The target is Replication factor A protein 3 from Zoopagomycota, or possibly one domain of it: MEKPTPRVNSGMLPQYTNTSVRLVGKVLQVQGTKAILEASDHGKVNIDLMPENNFGTQYVEVIGLVQDGRSIQEYSSCNLGDNFDLGNYNKLVELSQKYQGLFQ

The starting binder is a nanobody: QVQLVETGGGLVQAGGSLRLSCAASGNISNALLTGWYRQAPGKQRELVAAIYINGRLKYADSVQGRFTISRDNAKNAVYLQMNSLTPEDTAVYFCNANRLNRANLYYYYEYWGQGTQVTVSS

The two are predicted to dock like this:
């Protein structure tokens, strides 16, 4: 069955364990294949990066699988630039949860 | 489309062992998650064991140390070795795989087998 990949912030991660999600955040730290992002609700999220990742701007979108311990195994990412509005994105995240069928 | 078929269930005495097999009709070596769930009568389906795309394994606390998940990529198969079985392990066991939709990353594919019954007698 085909399942959607929802937009989430850090507070939503426990309810999406073992499912694929989209998360936007500010890159705080990158060490090897590990990164820490500040999500749109300002919580910190650990990211396990694919070896061929290309984080190149301060803000990124990660698509990946949520794991125990509130981390994401990344399998795709996109650079969003250095001037991204996390506050407005968090409003989109909250709306997308309320109206899930419309924001796919 | 991938089809999953479970085998290896049956009746076993407490303390015994069973090995479940899940044969896939297509390549599942790149699945985001491949695993086993179980559902006892009147209960919700719960995760038993999983293999993630990065190779990490996860087990439910109730089976940790007794069950072992493994994968044979050449055979497109996933296995669950179940040792030291107790009556609380009685359930229908389902094979599950979640795969990337490479054409549209806003979706992923979720596959389930039809299940195999495991009954552990006291």
């Amino acid at each position: 069955m085909e399942k959607p990949t929802p937009r989430v912030n850090s507070g939503m991660l426990p309810q999406y364990t073992n499912t694929s999600v989209r998360l936007v955040g500010k890159v705080l730290q990158v060490q090897g294949t590990k990164a820490i992002l500040e999500a749109s609700d300002h919580g910190k999220v650990n990211i396990d990066l694919m070896p061929e990742n290309n984080f190149g701007t301060q803000y990124v979108e990660v698509i990946g699988l949520v794991q125990d311990g509130r981390s994401i195994q990344e399998y795709s990412s996109c650079n969003l630039g250095d001037n991204f509005d996390l506050g407005n994105y968090n409003k989109l995240v909250e709306l997308s949860q309320k109206y899930q069928g419309l924001f796919q | 489309q991938v089809q999953l078929v479970e085998t290896g269930g049956g009746l076993v005495q407490a303390g015994g062992s069973l090995r479940l097999s899940c044969a896939a009709s297509g390549n599942i070596s790149n699945a985001l998650l491949t695993g086993w769930y179980r559902q006892a009568p009147g209960k919700q389906r719960e995760l038993v064991a999983a293999i993630y795309i990065n190779g990490r394994l996860k087990y439910a606390d109730s089976v940790q140390g007794r069950f072992t998940i493994s994968r044979d990529n050449a055979k497109n198969a996933v296995y669950l070795q179940m040792n030291s079985l107790t009556p609380e392990d009685t359930a229908v066991y389902f094979c599950n795989a979640n795969r990337l939709n490479r054409a549209n990353l806003y979706y992923y594919y979720e596959y389930w087998g039809q299940g195999t019954q495991v009954t552990v007698s006291s």

Both chains are numbered sequentially, without an antibody numbering scheme. The binder's CDR3 runs along the target's N-terminal residues, M1 to T5, pairing backbone to backbone. CDR1 and CDR2 meet a neighbouring surface that includes target N18, L65, Q67, Q73 and Y75. Every structure and binding change here is computed by a model, not measured. Each variant is compared with its parent, the best design so far.

Q: Binder L105 grazes target T5, I63 and S76, Y106 hydrogen-bonds to target T5 and rests on R22, and Y107 covers target E2, K3 and P4. Does L105S+Y106A+Y107N improve complementarity?

A: No, predicted binding worsens. The model cannot place this variant reliably. Shrinking three consecutive side chains probably removes too much packing surface.

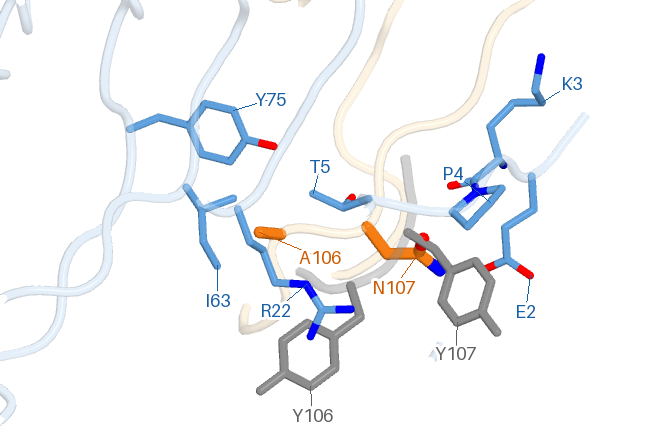
Y106A+Y107N, laid onto the parent's pose near target E2 to T5 and R22, with old side chains gray, new ones orange and target residues blue. The close-ups each come from a single predicted structure, whose polar contacts are dashed; the text counts only contacts that most of the models share.

Q: Binder L32 lies against target L65 and Y75, R56 hydrogen-bonds to target Q67, and Y106 meets target T5 and R22. Is L32F+R56I+Y106I a poorer binder than the parent?

A: Yes, it is predicted to be poorer, and its placement is uncertain. Isoleucine cannot make arginine's hydrogen bond, but any of the substitutions could be responsible.

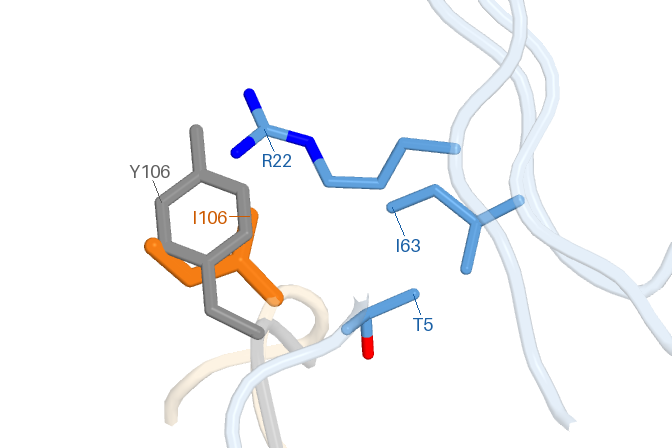
Y106I beside target T5, R22 and I63.

Q: Binder R56 bonds to target Q67, L105 brushes target I63, and Y108 pairs with the target K3 backbone while covering P4 and S20. Is binding gained or reduced with R56K+L105P+Y108L?

A: Reduced, in the prediction, with no dependable pose. Proline may distort CDR3, and leucine offers less surface than tyrosine, though these effects cannot be separated.

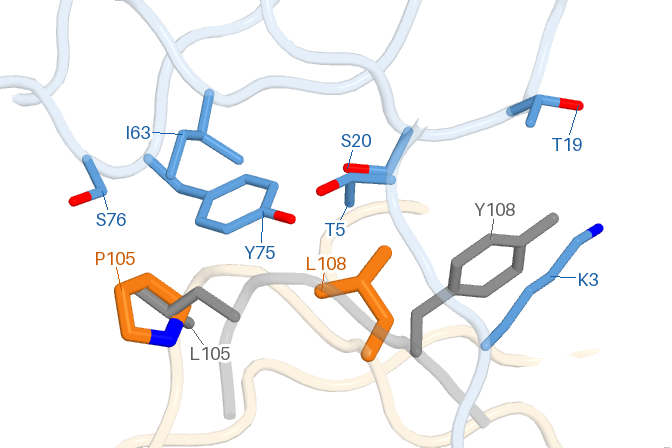
L105P+Y108L near target K3, T5, S20 and I63.

Q: Binder N54, in CDR2, touches and hydrogen-bonds to target Q73. Does N54L improve complementarity?

A: Yes, predicted binding improves greatly. Leucine gives up the hydrogen bond but packs against target M50, P51 and Q73. Binder I53 also gains contact with target M50 and Y75, and framework Y37 bonds to target N18. Covering the nonpolar methionine and proline seems worth more than an exposed polar bond. This variant becomes the parent.

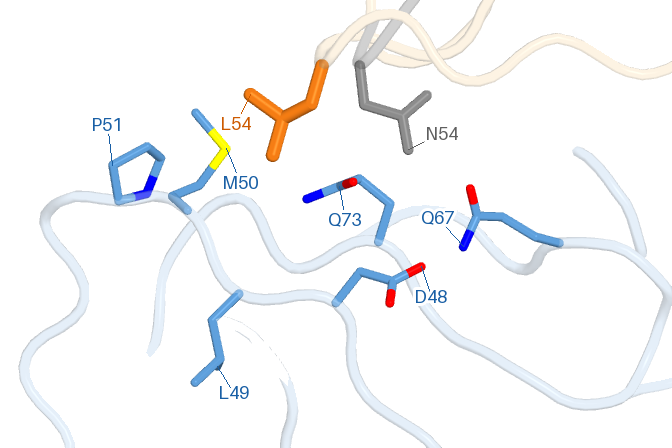
N54L beside target M50, P51 and Q73.

Q: Binder L54 now nestles against target M50, P51 and Q73. Is L54H a poorer binder than the parent?

A: Yes, far poorer by the model, which finds no convincing arrangement. A rigid, polar ring probably suits this largely nonpolar patch badly.

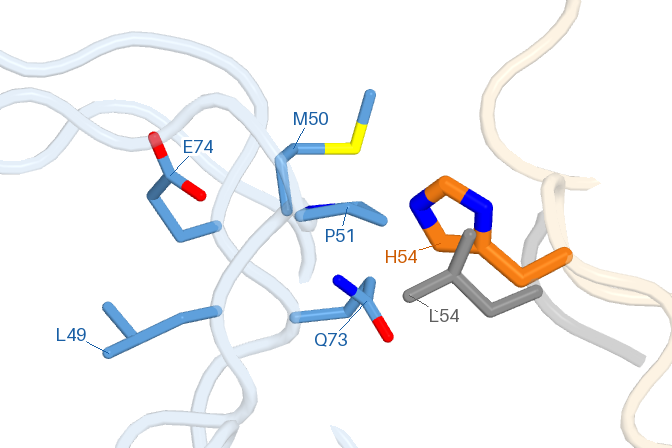
L54H near target M50, P51 and Q73.

Q: Phenylalanine would put a nonpolar ring where binder L54 meets target M50, P51 and Q73. Is binding gained or reduced with L54F?

A: The model has it reduced. The ring reaches target M50 and Q73 but misses P51, and binder I53 parts from target M50. Despite a new bond from binder Y107 to target Q104, the flat ring apparently fits less well.

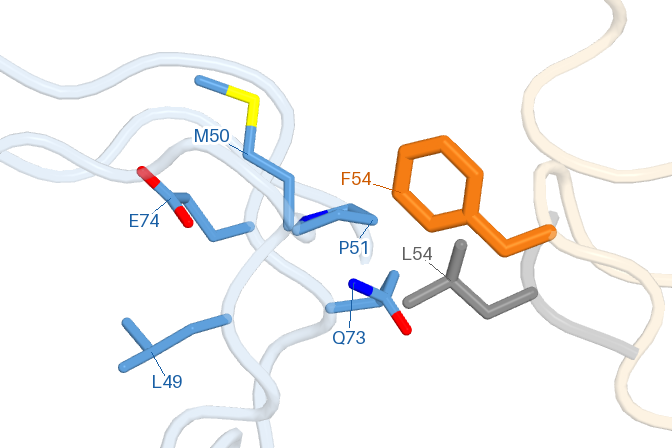
L54F near target M50, P51 and Q73.

Q: In the parent, binder L32 touches target G64, L65 and Y75, L105 touches target I63 and Y75, and Y108 spans target K3 to T5 and S20. Does L32W+L105Q+Y108Q improve complementarity?

A: No, computed binding worsens sharply, and no trustworthy pose emerges. Tryptophan may crowd its site, while the glutamines replace packing side chains with polar ones.

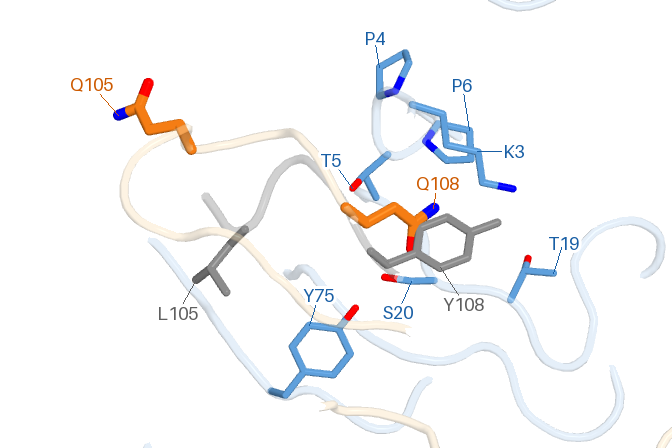
L105Q+Y108Q near target K3, P4, S20 and Y75.

Q: Isoleucine is an isomer of the binder's L54, which contacts target M50, P51 and Q73. Is L54I a poorer binder than the parent?

A: Yes, it is predicted to be much poorer. I54 reaches only target M50, and binder I53 loses target M50 and Q73. Branching closer to the backbone likely disturbs both residues, so shape matters as well as hydrophobicity.

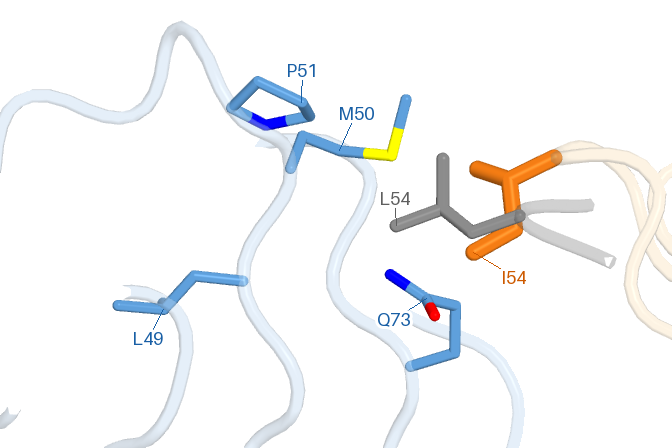
L54I near target M50, P51 and Q73.

Q: Binder Y108 pairs with the target K3 backbone and lies across K3, P4, T5 and S20. Is binding gained or reduced with Y108I?

A: Predicted binding is reduced. The backbone bond survives, but isoleucine packs only against target S20, and binder N98 loses target S20 and L65. The broad ring seems needed to cover the target's N-terminal segment.

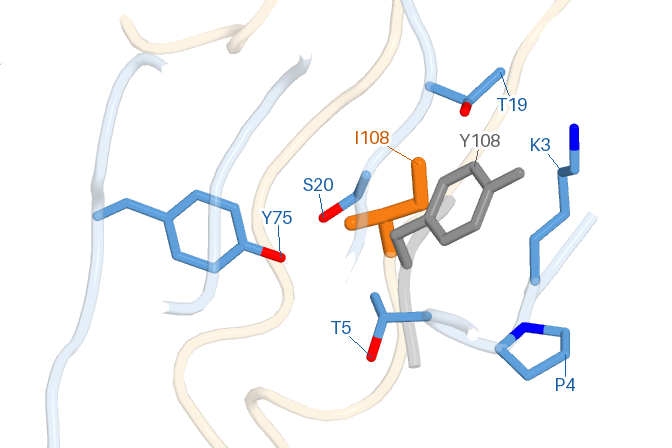
Y108I near target K3, P4, T5 and S20.

Q: Binder L54 meets target M50, P51 and Q73, Y106 bonds to target T5 and E61 while touching R22 and I63, and Y107 covers target E2 to P4. Does L54G+Y106F+Y107K improve complementarity?

A: No, modelled binding falls steeply and the pose is unresolved. Deleting the leucine side chain is a plausible cause, but the lost hydroxyl at 106 and ring at 107 may contribute.

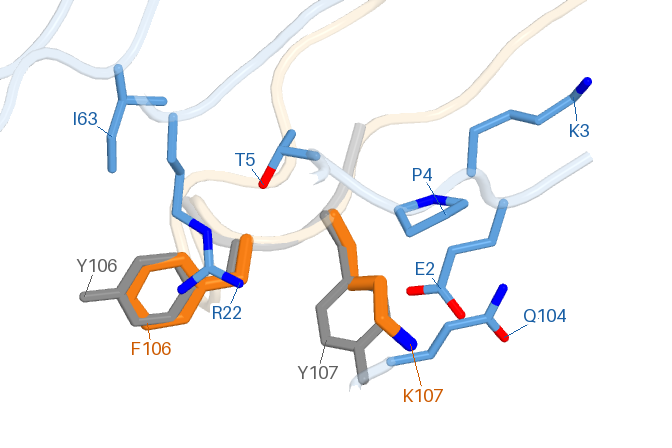
Y106F+Y107K near target E2 to T5 and R22.

Q: The parent's R56 hydrogen-bonds to target Q67 and forms a salt bridge with target D68. Is R56Y a poorer binder than the parent?

A: Yes, poorer in the prediction. Tyrosine only skims target D68, and binder L54 slips off target P51. This polar, acidic edge probably prefers arginine's charge and hydrogen-bond donors.

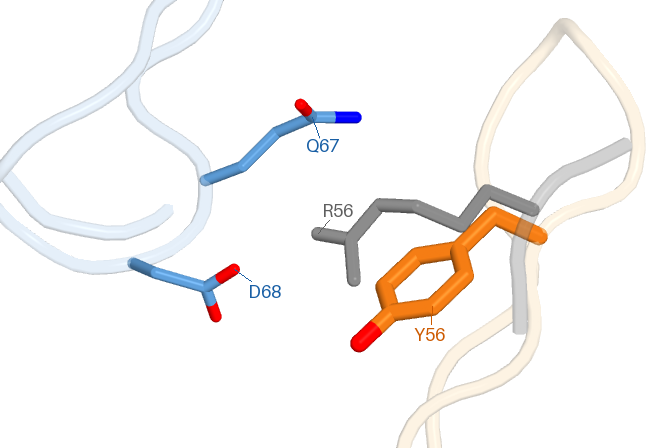
R56Y beside target Q67 and D68.

Q: Binder Y106 bonds to target T5 and E61 and leans on target R22 and I63. Is binding gained or reduced with Y106D?

A: Gained, by the model's estimate. Aspartate keeps the backbone pairing with target T5 and forms a salt bridge with R22. Binder L105 adds a backbone bond to target R22, and binder R102 reaches target Y75. Matching the arginine's charge appears to outweigh the lost ring contacts and target E61 bond. This variant is the new parent.

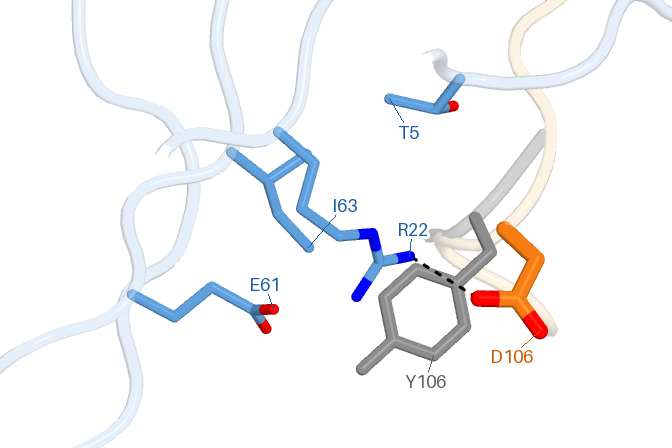
Y106D near target T5, R22, E61 and I63.

Q: Binder E110 pairs with the target M1 backbone, and both touches and forms a salt bridge with target K3. Does E110V improve complementarity?

A: No, binding is predicted to worsen. Valine retains the backbone bond and packing but cannot form the salt bridge, a likely cost in this parent. Farther away, binder Y37 loses target N18 and binder I53 loses target M50.

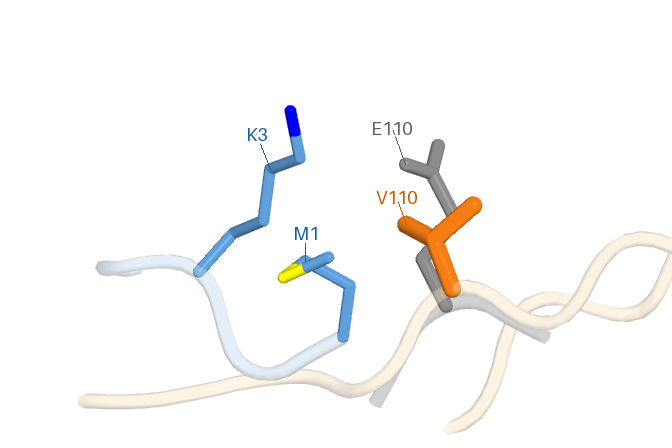
E110V beside target M1 and K3.

Q: Binder L105 bonds through its backbone to target T5 and R22, and its side chain rests on target I63 and Y75. Is L105E a poorer binder than the parent?

A: Yes, the model makes it poorer. Glutamate keeps the backbone bonds and target I63 contact and adds a bond to target S76, but leaves Y75. A charge beside these hydrophobic residues probably costs more than the new bond returns.

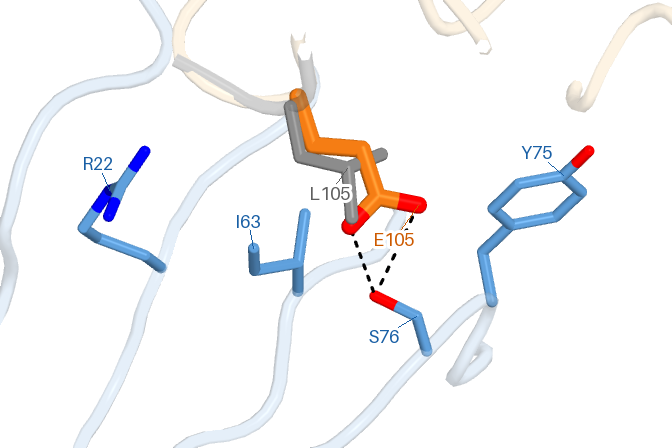
L105E near target R22, I63, Y75 and S76.

Q: Binder Y52 hydrogen-bonds to target N18 and sits against target L65 and Q67. Is binding gained or reduced with Y52M?

A: Predicted binding is greatly reduced. Methionine holds only target L65, while binder Y37 loses target N18 and binder L54 loses target Q73. Tyrosine's ring and hydroxyl seem to help seat CDR2.

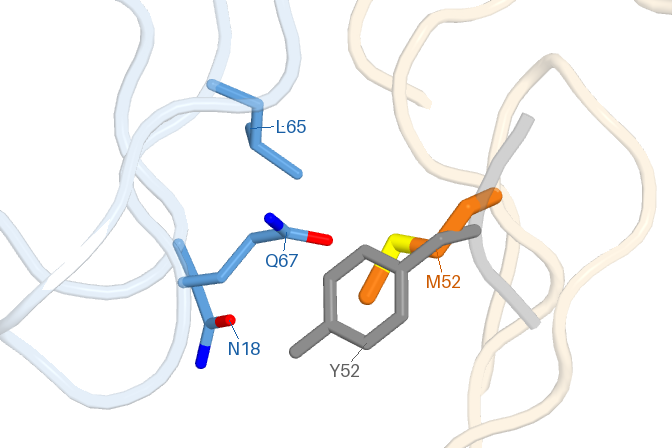
Y52M near target N18, L65 and Q67.

Q: Binder L100 touches target S20, I63 and Y75, Y109 touches target E2, and E110 engages target M1 and K3. Does L100I+Y109L+E110V improve complementarity?

A: Yes, predicted binding improves, though the contacts do not explain why. I100 keeps only target Y75, L109 stays on target E2, and V110 again lacks the salt bridge. Since E110V alone was unfavorable, the gain presumably depends on one or both of its companions. All three are carried forward.

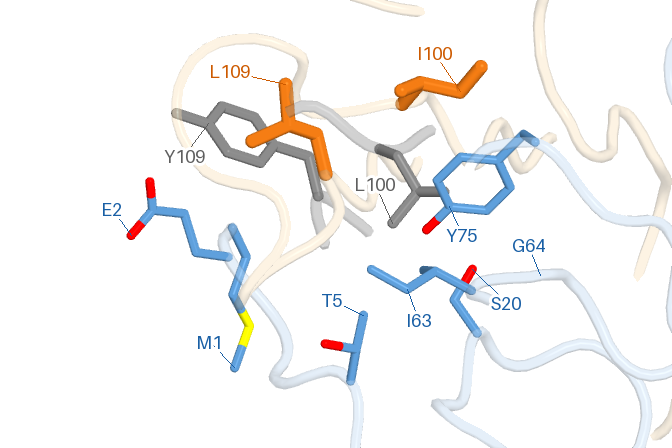
L100I+Y109L near target E2, S20, I63 and Y75.

Q: Binder Y52 bonds to target N18, R56 bonds to target Q67, and D106 engages target T5 and R22. Is Y52F+R56K+D106G a poorer binder than the parent?

A: Yes, it is expected to be poorer. F52 still packs against target L65 and Q67 but loses the N18 bond, and K56 only grazes target D48 and Q67. G106 keeps the target T5 bonds without the salt bridge. Each lost polar interaction may share the blame.

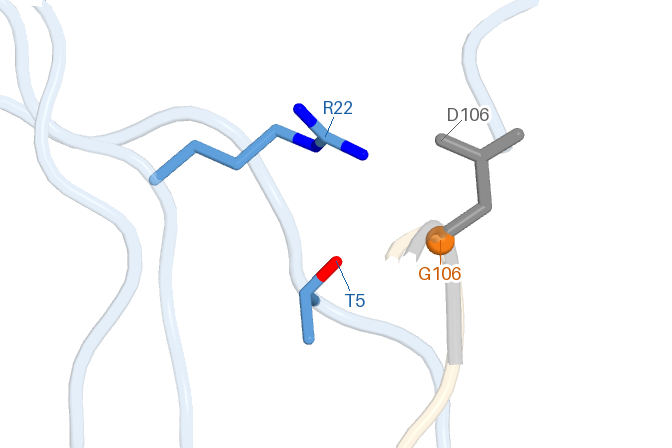
D106G beside target T5 and R22.

The best design carries N54L+L100I+Y106D+Y109L+E110V. It is predicted to bind far better than the start, with moderate confidence in the modelled interface. Its sequence is: QVQLVETGGGLVQAGGSLRLSCAASGNISNALLTGWYRQAPGKQRELVAAIYILGRLKYADSVQGRFTISRDNAKNAVYLQMNSLTPEDTAVYFCNANRINRANLDYYLVYWGQGTQVTVSS

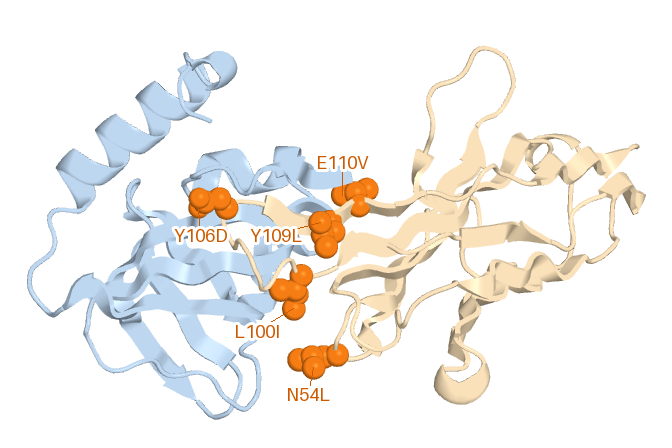
The final complex, with the target pale blue, the binder pale orange and side chains that differ from the start as orange spheres.

The predictions favor a binder whose CDR3 pairs with the backbone of target M1, K3 and T5. Along that segment they favor a broad ring at binder 108 over target K3 and P4, an aspartate at 106 facing target R22, and leucine at 105 beside target I63. In CDR2 they favor leucine at 54 against target M50 and Q73, tyrosine at 52 bonding to target N18, and arginine at 56 reaching target Q67. Binder L32 and Y107 also pack against the target, but neither is tested alone.

The predictions argue against rings or isoleucine at binder 54, a negative charge at 105, and trading away the tyrosines at 52 and 108 or the arginine at 56. They support valine at 110 only in the company of I100 and L109.